Client: The target is the THUMP domain of ribosomal RNA large subunit methyltransferase K/L from Pasteurella multocida.

Its sequence: TQYRVLLWTRLASRILLPIVTCKVYSDLDLYSAVVGQNWLDYFDEKAHFMVDFNGTNREIRHTQFGAMRVKDGIVDYFERVGKPRPNVDKSQPDIRIHAYLNREELVISLDL

The starting 75-residue minibinder: HSRREELLRLIEEVEEEKSRYIQEIYNLKNILMKDGHKLSEEEILAIKIRIGELDEKVDALEARLRALEEELAQQ

In silico complex, binder last:
């Protein structure tokens, strides 16, 4: 399960720490799942982050759109808790967020 | 230059156009989500129609990208 996933990820030079697993039937569902997560458990507003979104469904038709929703949800979380907005940076991110959508199943992970 | 270089340039151009349409879709959906309660039924319908038009444009560009990428693989 989680241990086996971490083992295989390490052998492929990649470590994924799952943070969110939920069902997504709309882009509001996607946004709500992201903004409702306690992102300060993982990084603070000074960290640069990027989002890599993979997969689509009938409601989230484009990975770029999904990535923007995840980015906005994270940023809005920080604003909601009274912190500055963290910077999005694809070139030299401190934190990499991996999102995978298959049909209605969404898994968001921290890519170590 | 070579056909490979031309294909790579075309792919980049199509991807940039696709990205602009997706950004417009995103902006329009944000209007519905954040300000939809302030809009008339007619305004909401117009936005939804525009989103549908943009989705069709993106679909066409994705088909073109697949064709360009297939040709590139043959170079």
């Amino acid at each position: 399960t989680q241990y086996r996933v971490l083992l295989w990820t390490r052998l492929a030079s990649r470590i994924l720490l799952p943070i969110v697993t939920c069902k997504v039937y709309s882009d509001l569902d996607l946004y709500s799942a992201v903004v409702g997560q306690n992102w300060l458990d993982y990084f603070d507003e000074k960290a640069h982050f990027m989002v890599d979104f993979n997969g689509t469904n009938r409601e989230i038709r484009h990975t770029q759109f999904g990535a923007m929703r995840v980015k906005d949800g994270i940023v809005d979380y920080f604003e909601r808790v009274g912190k500055p907005r963290p910077n999005v940076d694809k070139s030299q991110p401190d934190i990499r967020i991996h999102a995978y959508l298959n049909r209605e199943e969404l898994v968001i992970s921290l890519d170590l | 230059h070579s056909r490979r270089e031309e294909l790579l340039r075309l792919i980049e151009e199509v991807e940039e156009e696709k990205s602009r349409y997706i950004q417009e879709i995103y902006n329009l959906k944000n209007i519905l989500m954040k300000d939809g309660h302030k809009l008339s039924e007619e305004e909401i319908l117009a936005i939804k129609i525009r989103i549908g038009e943009l989705d069709e444009k993106v679909d066409a560009l994705e088909a073109r990208l697949r064709a360009l990428e297939e040709e590139l693989a043959q170079q």

Where do they meet?

Consultant: At a helical patch formed by target Gln64, Phe65, Met68, Arg69 and Asp72, beside a loop carrying Arg61 and His62. The binder's first helix covers the patch, with Ile22, Ile25, Tyr26 and Lys29 around target Phe65, while its second helix meets the loop. All structures and outcomes here are computed rather than measured.

Client: Call the best design so far the template. Does Ile25Trp/Tyr26Glu/Glu62Gly gain or lose affinity against the starting one?

Consultant: It is predicted to lose a great deal. Binder Ile25 and Tyr26 originally lie against target Phe65, with Tyr26 also reaching Met68, Arg69 and Asp72, while binder Glu62 grazes target His62. The mutant has no reliable placement. Replacing an aromatic ring with an acid near target Asp72 is a plausible cause, but no mutation is isolated.

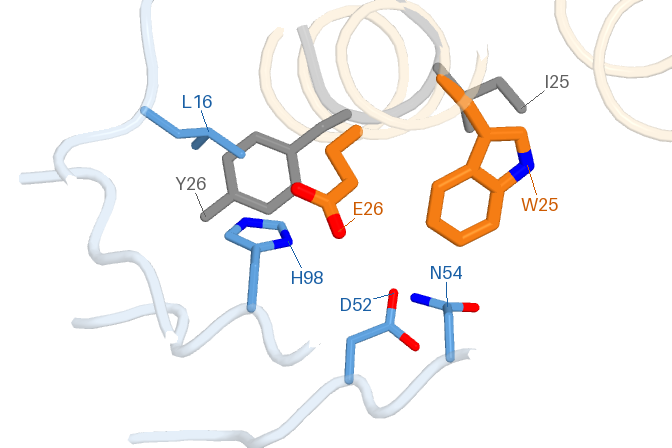
Tyr26Glu and Ile25Trp, with the old binder overlaid on the new pose, old side chains gray, new ones orange, and target Leu16, Asp52, Asn54 and His98 blue. In every panel, a dashed line is a polar contact in that particular model; the discussion ignores those that don't recur across predictions.

Client: Is Ser19Asn/Ile22Met going to bind worse?

Consultant: Yes, the prediction is worse. Binder Asn19 keeps serine's hydrogen bond to target Gln64, and Met22 keeps isoleucine's contacts with target His62, Gln64 and Phe65. Hydrogen bonds appear elsewhere, but binder Tyr26 loses its bond to the target Met68 backbone, and binder Asp55 its salt bridge to target Arg61. The longer side chains may shift the fit.

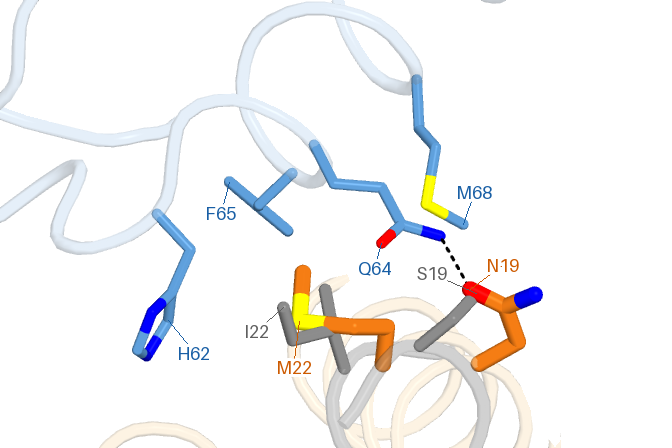
Ile22Met and Ser19Asn with target His62, Gln64, Phe65 and Met68.

Client: What does Gln23Ile/Tyr26Met do to complex formation?

Consultant: It is predicted to be strongly disfavoured. Binder Ile23 rests on target Met68, which glutamine only brushes. Met26 keeps tyrosine's neighbours but lacks its hydrogen bonds to target Asp72 and the Met68 backbone, a likely part of the cost.

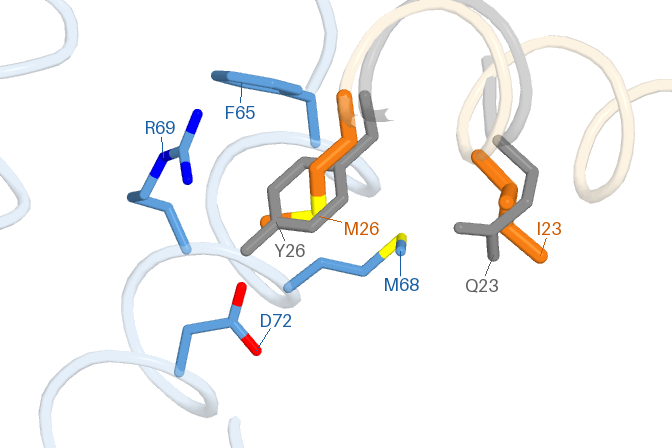
Tyr26Met and Gln23Ile with target Phe65, Met68, Arg69 and Asp72.

Client: Does Tyr26Met alone gain or lose affinity?

Consultant: It loses predicted affinity, though less than the pair. Methionine still touches target Phe65, Met68, Arg69 and Asp72, so hydrophobic contact apparently cannot replace tyrosine's ring and hydrogen-bonding hydroxyl. The comparison also suggests that Gln23Ile adds harm alongside Met26, despite its extra packing.

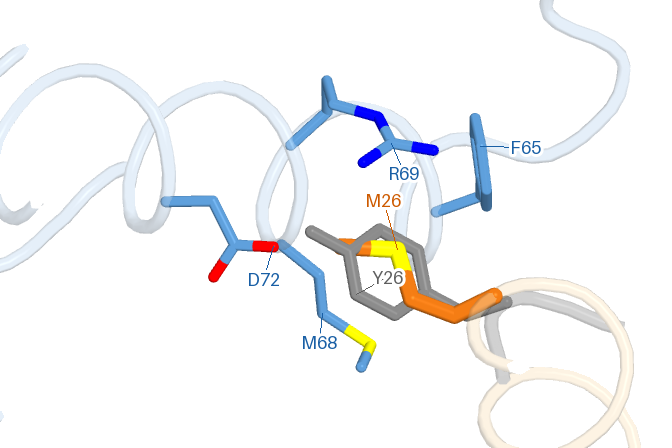
Tyr26Met with target Phe65, Met68, Arg69 and Asp72.

Client: Will Gln23Asn/Leu65Lys bind worse?

Consultant: No, about equally in the prediction. Binder Asn23 turns a glancing contact with target Gln64 into a hydrogen bond, while binder Asp55 loses one to target His62, perhaps an even trade. Binder position 65 has no lasting contact either way. The starting design remains the template.

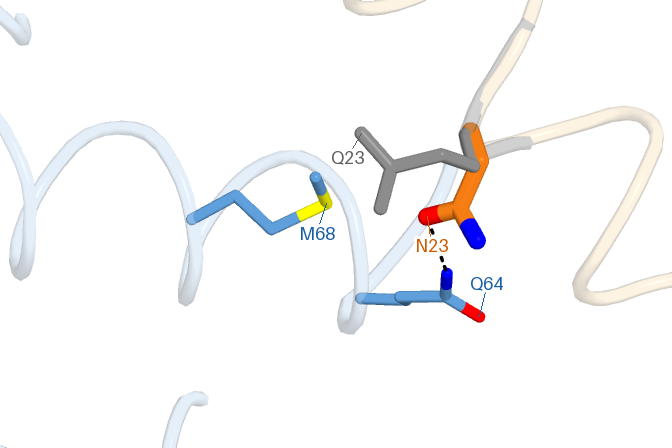
Gln23Asn with target Gln64 and Met68.

Client: How does Lys18Leu/Lys29His/Val58Ala affect complex formation?

Consultant: It is predicted to be favoured, making this the template. Binder Leu18 settles against target Gln64, where lysine has no steady contact. His29 takes over lysine's place on target Phe65, and the smaller Ala58 largely withdraws from target His62. Binder Glu62 now packs against and hydrogen-bonds to that histidine, possibly using the freed room. Binder Met33 also reaches target Asp27, although Tyr26 loses its backbone bond. No single mutation can take the credit.

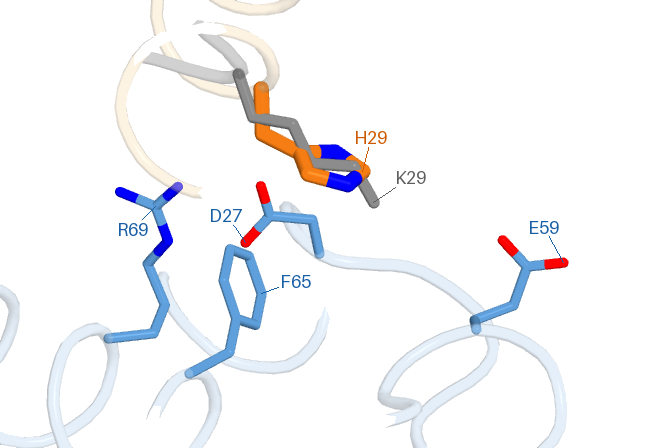
Lys29His with target Asp27, Glu59, Phe65 and Arg69.

Client: Does Leu8Met gain or lose affinity on that template?

Consultant: Neither; predicted affinity is conserved. Neither side chain at this first-helix position engages the target, and the mutation is not kept.

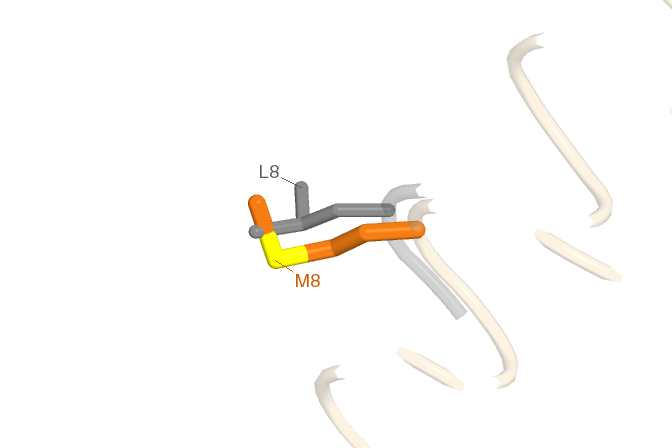
Leu8Met, with no target residue near enough to draw.

Client: Is Leu8Met/Glu42Gly going to bind worse?

Consultant: No, it is expected to bind about equally, and the template stands. Neither position holds a target contact before or after. Binder Tyr26 stops packing against target Asp72, with no evident cost.

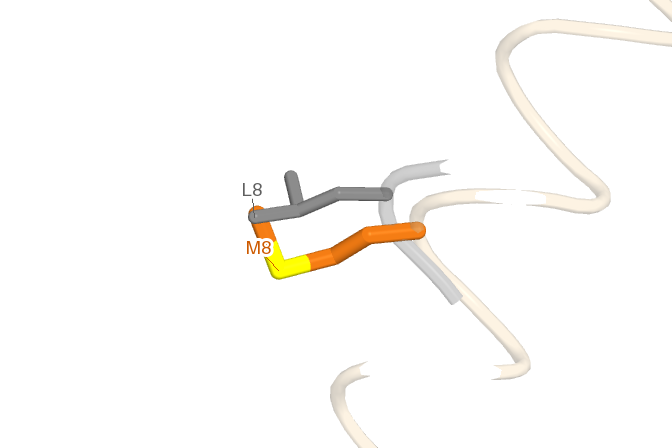
Leu8Met in the double mutant, with no target residue in drawing range.

Client: What is the outcome of Leu18Glu for complex formation?

Consultant: It is predicted to be unaffected. Glutamate only skims target Gln64, and binder Glu62 loses its packing on target His62. Leucine's contact with Gln64 therefore seems dispensable, though Leu18 stays.

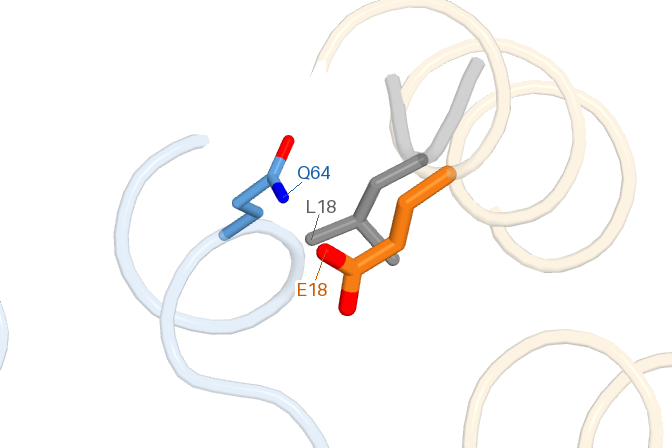
Leu18Glu with target Gln64.

Client: Does Leu10Met/Asn27Asp gain or lose affinity?

Consultant: It gains predicted affinity and becomes the template. Neither first-helix position steadily touches the target, before or after, but binder Tyr26 recovers its hydrogen bond to the target Met68 backbone and adds one to Arg69. The benefit may be indirect; the contacts do not show how it arises or from which mutation.

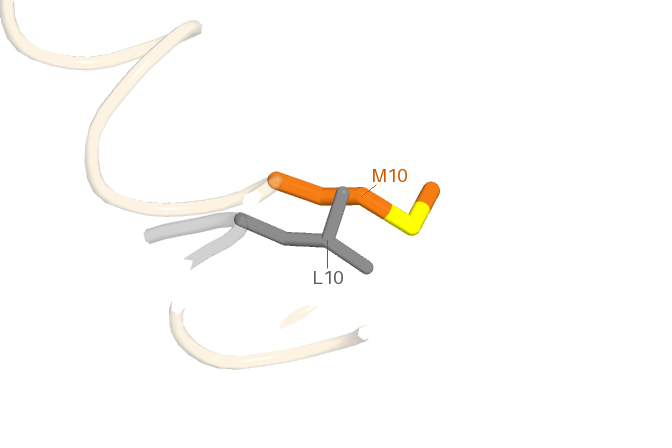
Leu10Met, with no target residue close enough to show.

Client: Will Glu42Gly alone bind worse?

Consultant: No, modelled binding is about equal. This second-helix position stays out of the interface. Glycine often destabilises helices, but no penalty shows here. The template keeps Glu42.

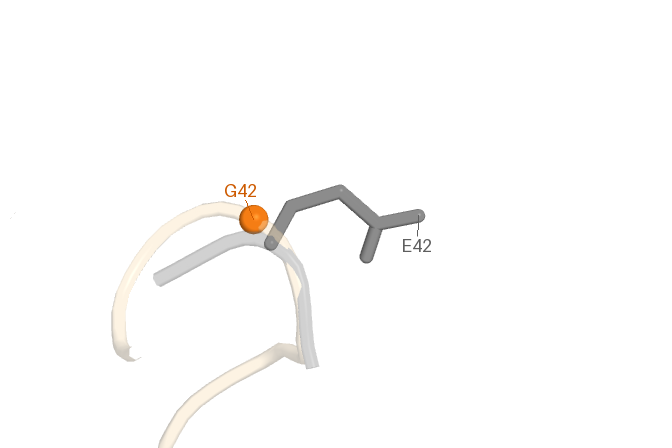
Glu42Gly, with no target residue near enough to draw.

Client: What does Ile22Met/Ile25Val do to complex formation?

Consultant: It is predicted to be disfavoured. Both binder positions still touch target Phe65, and position 22 still meets target His62 and Gln64, but binder Ser19 loses its hydrogen bond to Gln64. Both designs with Met22 fare worse, suggesting that branched isoleucine fits better, although neither isolates it.

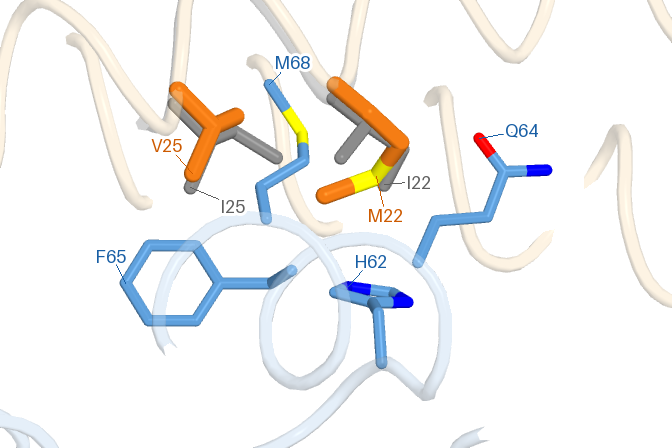
Ile22Met and Ile25Val with target His62, Gln64, Phe65 and Met68.

Client: Does Asp59Gln gain or lose affinity?

Consultant: It is predicted to gain, and is carried forward. This second-helix residue gives up a salt bridge to target Arg61 for a faint contact with target His62, which does not explain the gain. Binder Asp55 already pairs with Arg61, so perhaps a second acid costs more in repulsion or desolvation than it returns.

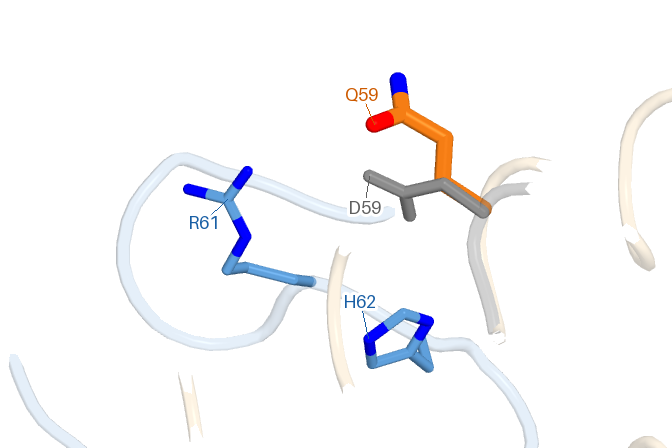
Asp59Gln with target Arg61 and His62.

Client: Is Lys34Arg/Gln59Asp/Glu69Gln going to bind worse?

Consultant: Yes, computed binding is worse. Binder Asp59 restores the salt bridge to target Arg61, but packing is lost between binder Leu18 and target Gln64, and between binder Glu62 and target His62. Binder positions 34 and 69 have no stable contact in either form. This agrees with a preference for Gln59, though the other mutations may contribute.

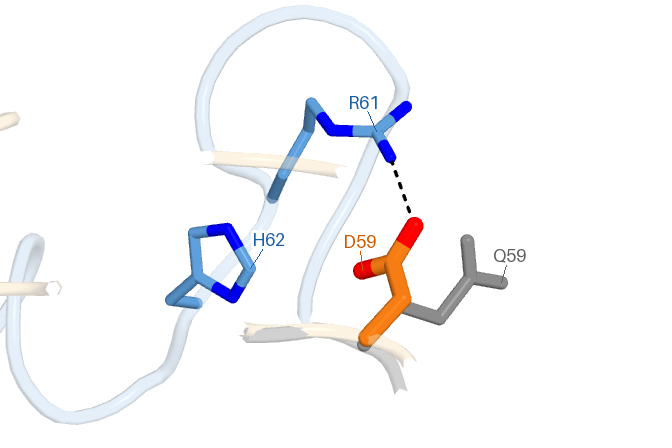
Gln59Asp with target Arg61 and His62.

Client: How does Ile22Lys/Asn30Trp/Ala58Gln affect complex formation?

Consultant: It is predicted to be heavily disfavoured, with no dependable pose. In the template, Ile22 nestles among target His62, Gln64 and Phe65, Asn30 hydrogen-bonds to target Arg69, and Ala58 grazes target His62. Burying a charge, replacing a polar partner with a bulky ring, or crowding the loop could each be responsible.

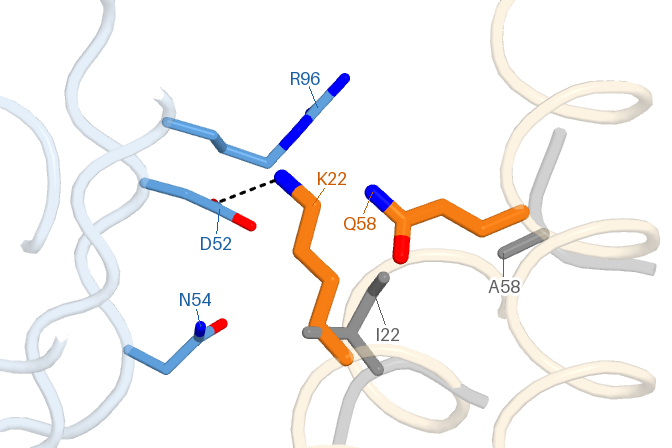
Ile22Lys and Ala58Gln, with the old binder overlaid on the new pose, and target Asp52, Asn54 and Arg96.

Client: Which design is best overall?

Consultant: The one carrying Leu10Met/Lys18Leu/Asn27Asp/Lys29His/Val58Ala/Asp59Gln. It is predicted to bind far better than the start, with a confidently modelled interface.

Its sequence: HSRREELLRMIEEVEEELSRYIQEIYDLHNILMKDGHKLSEEEILAIKIRIGELDEKAQALEARLRALEEELAQQ

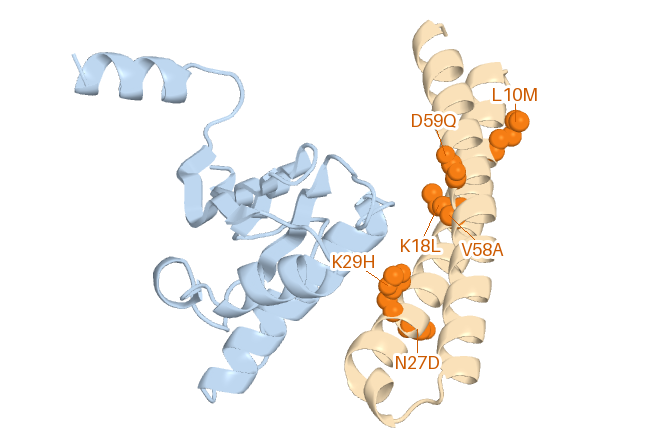
The final complex, with the target pale blue, the binder pale orange and side chains that differ from the start as orange spheres.

Client: So what does this target want from a binder?

Consultant: The predictions favour a helix that surrounds target Phe65 with hydrophobic and aromatic side chains, here Ile22, Ile25, Tyr26 and His29. Tyrosine has the clearest support, combining packing with hydrogen bonds to target Arg69, Asp72 and the Met68 backbone. Around this core, small polar Ser19 and Asn30 bond to target Gln64 and Arg69 respectively, and Met33 covers target Asp27 and Leu28.

On the second helix, they favour acids at 55 and 62 facing target Arg61 and His62, with neutral glutamine at 59; a small alanine is accommodated at 58. They argue against replacing Tyr26 or restoring Asp59 and, less certainly, against methionine or lysine at 22 and isoleucine at 23. An added contact, even a salt bridge, need not improve predicted binding.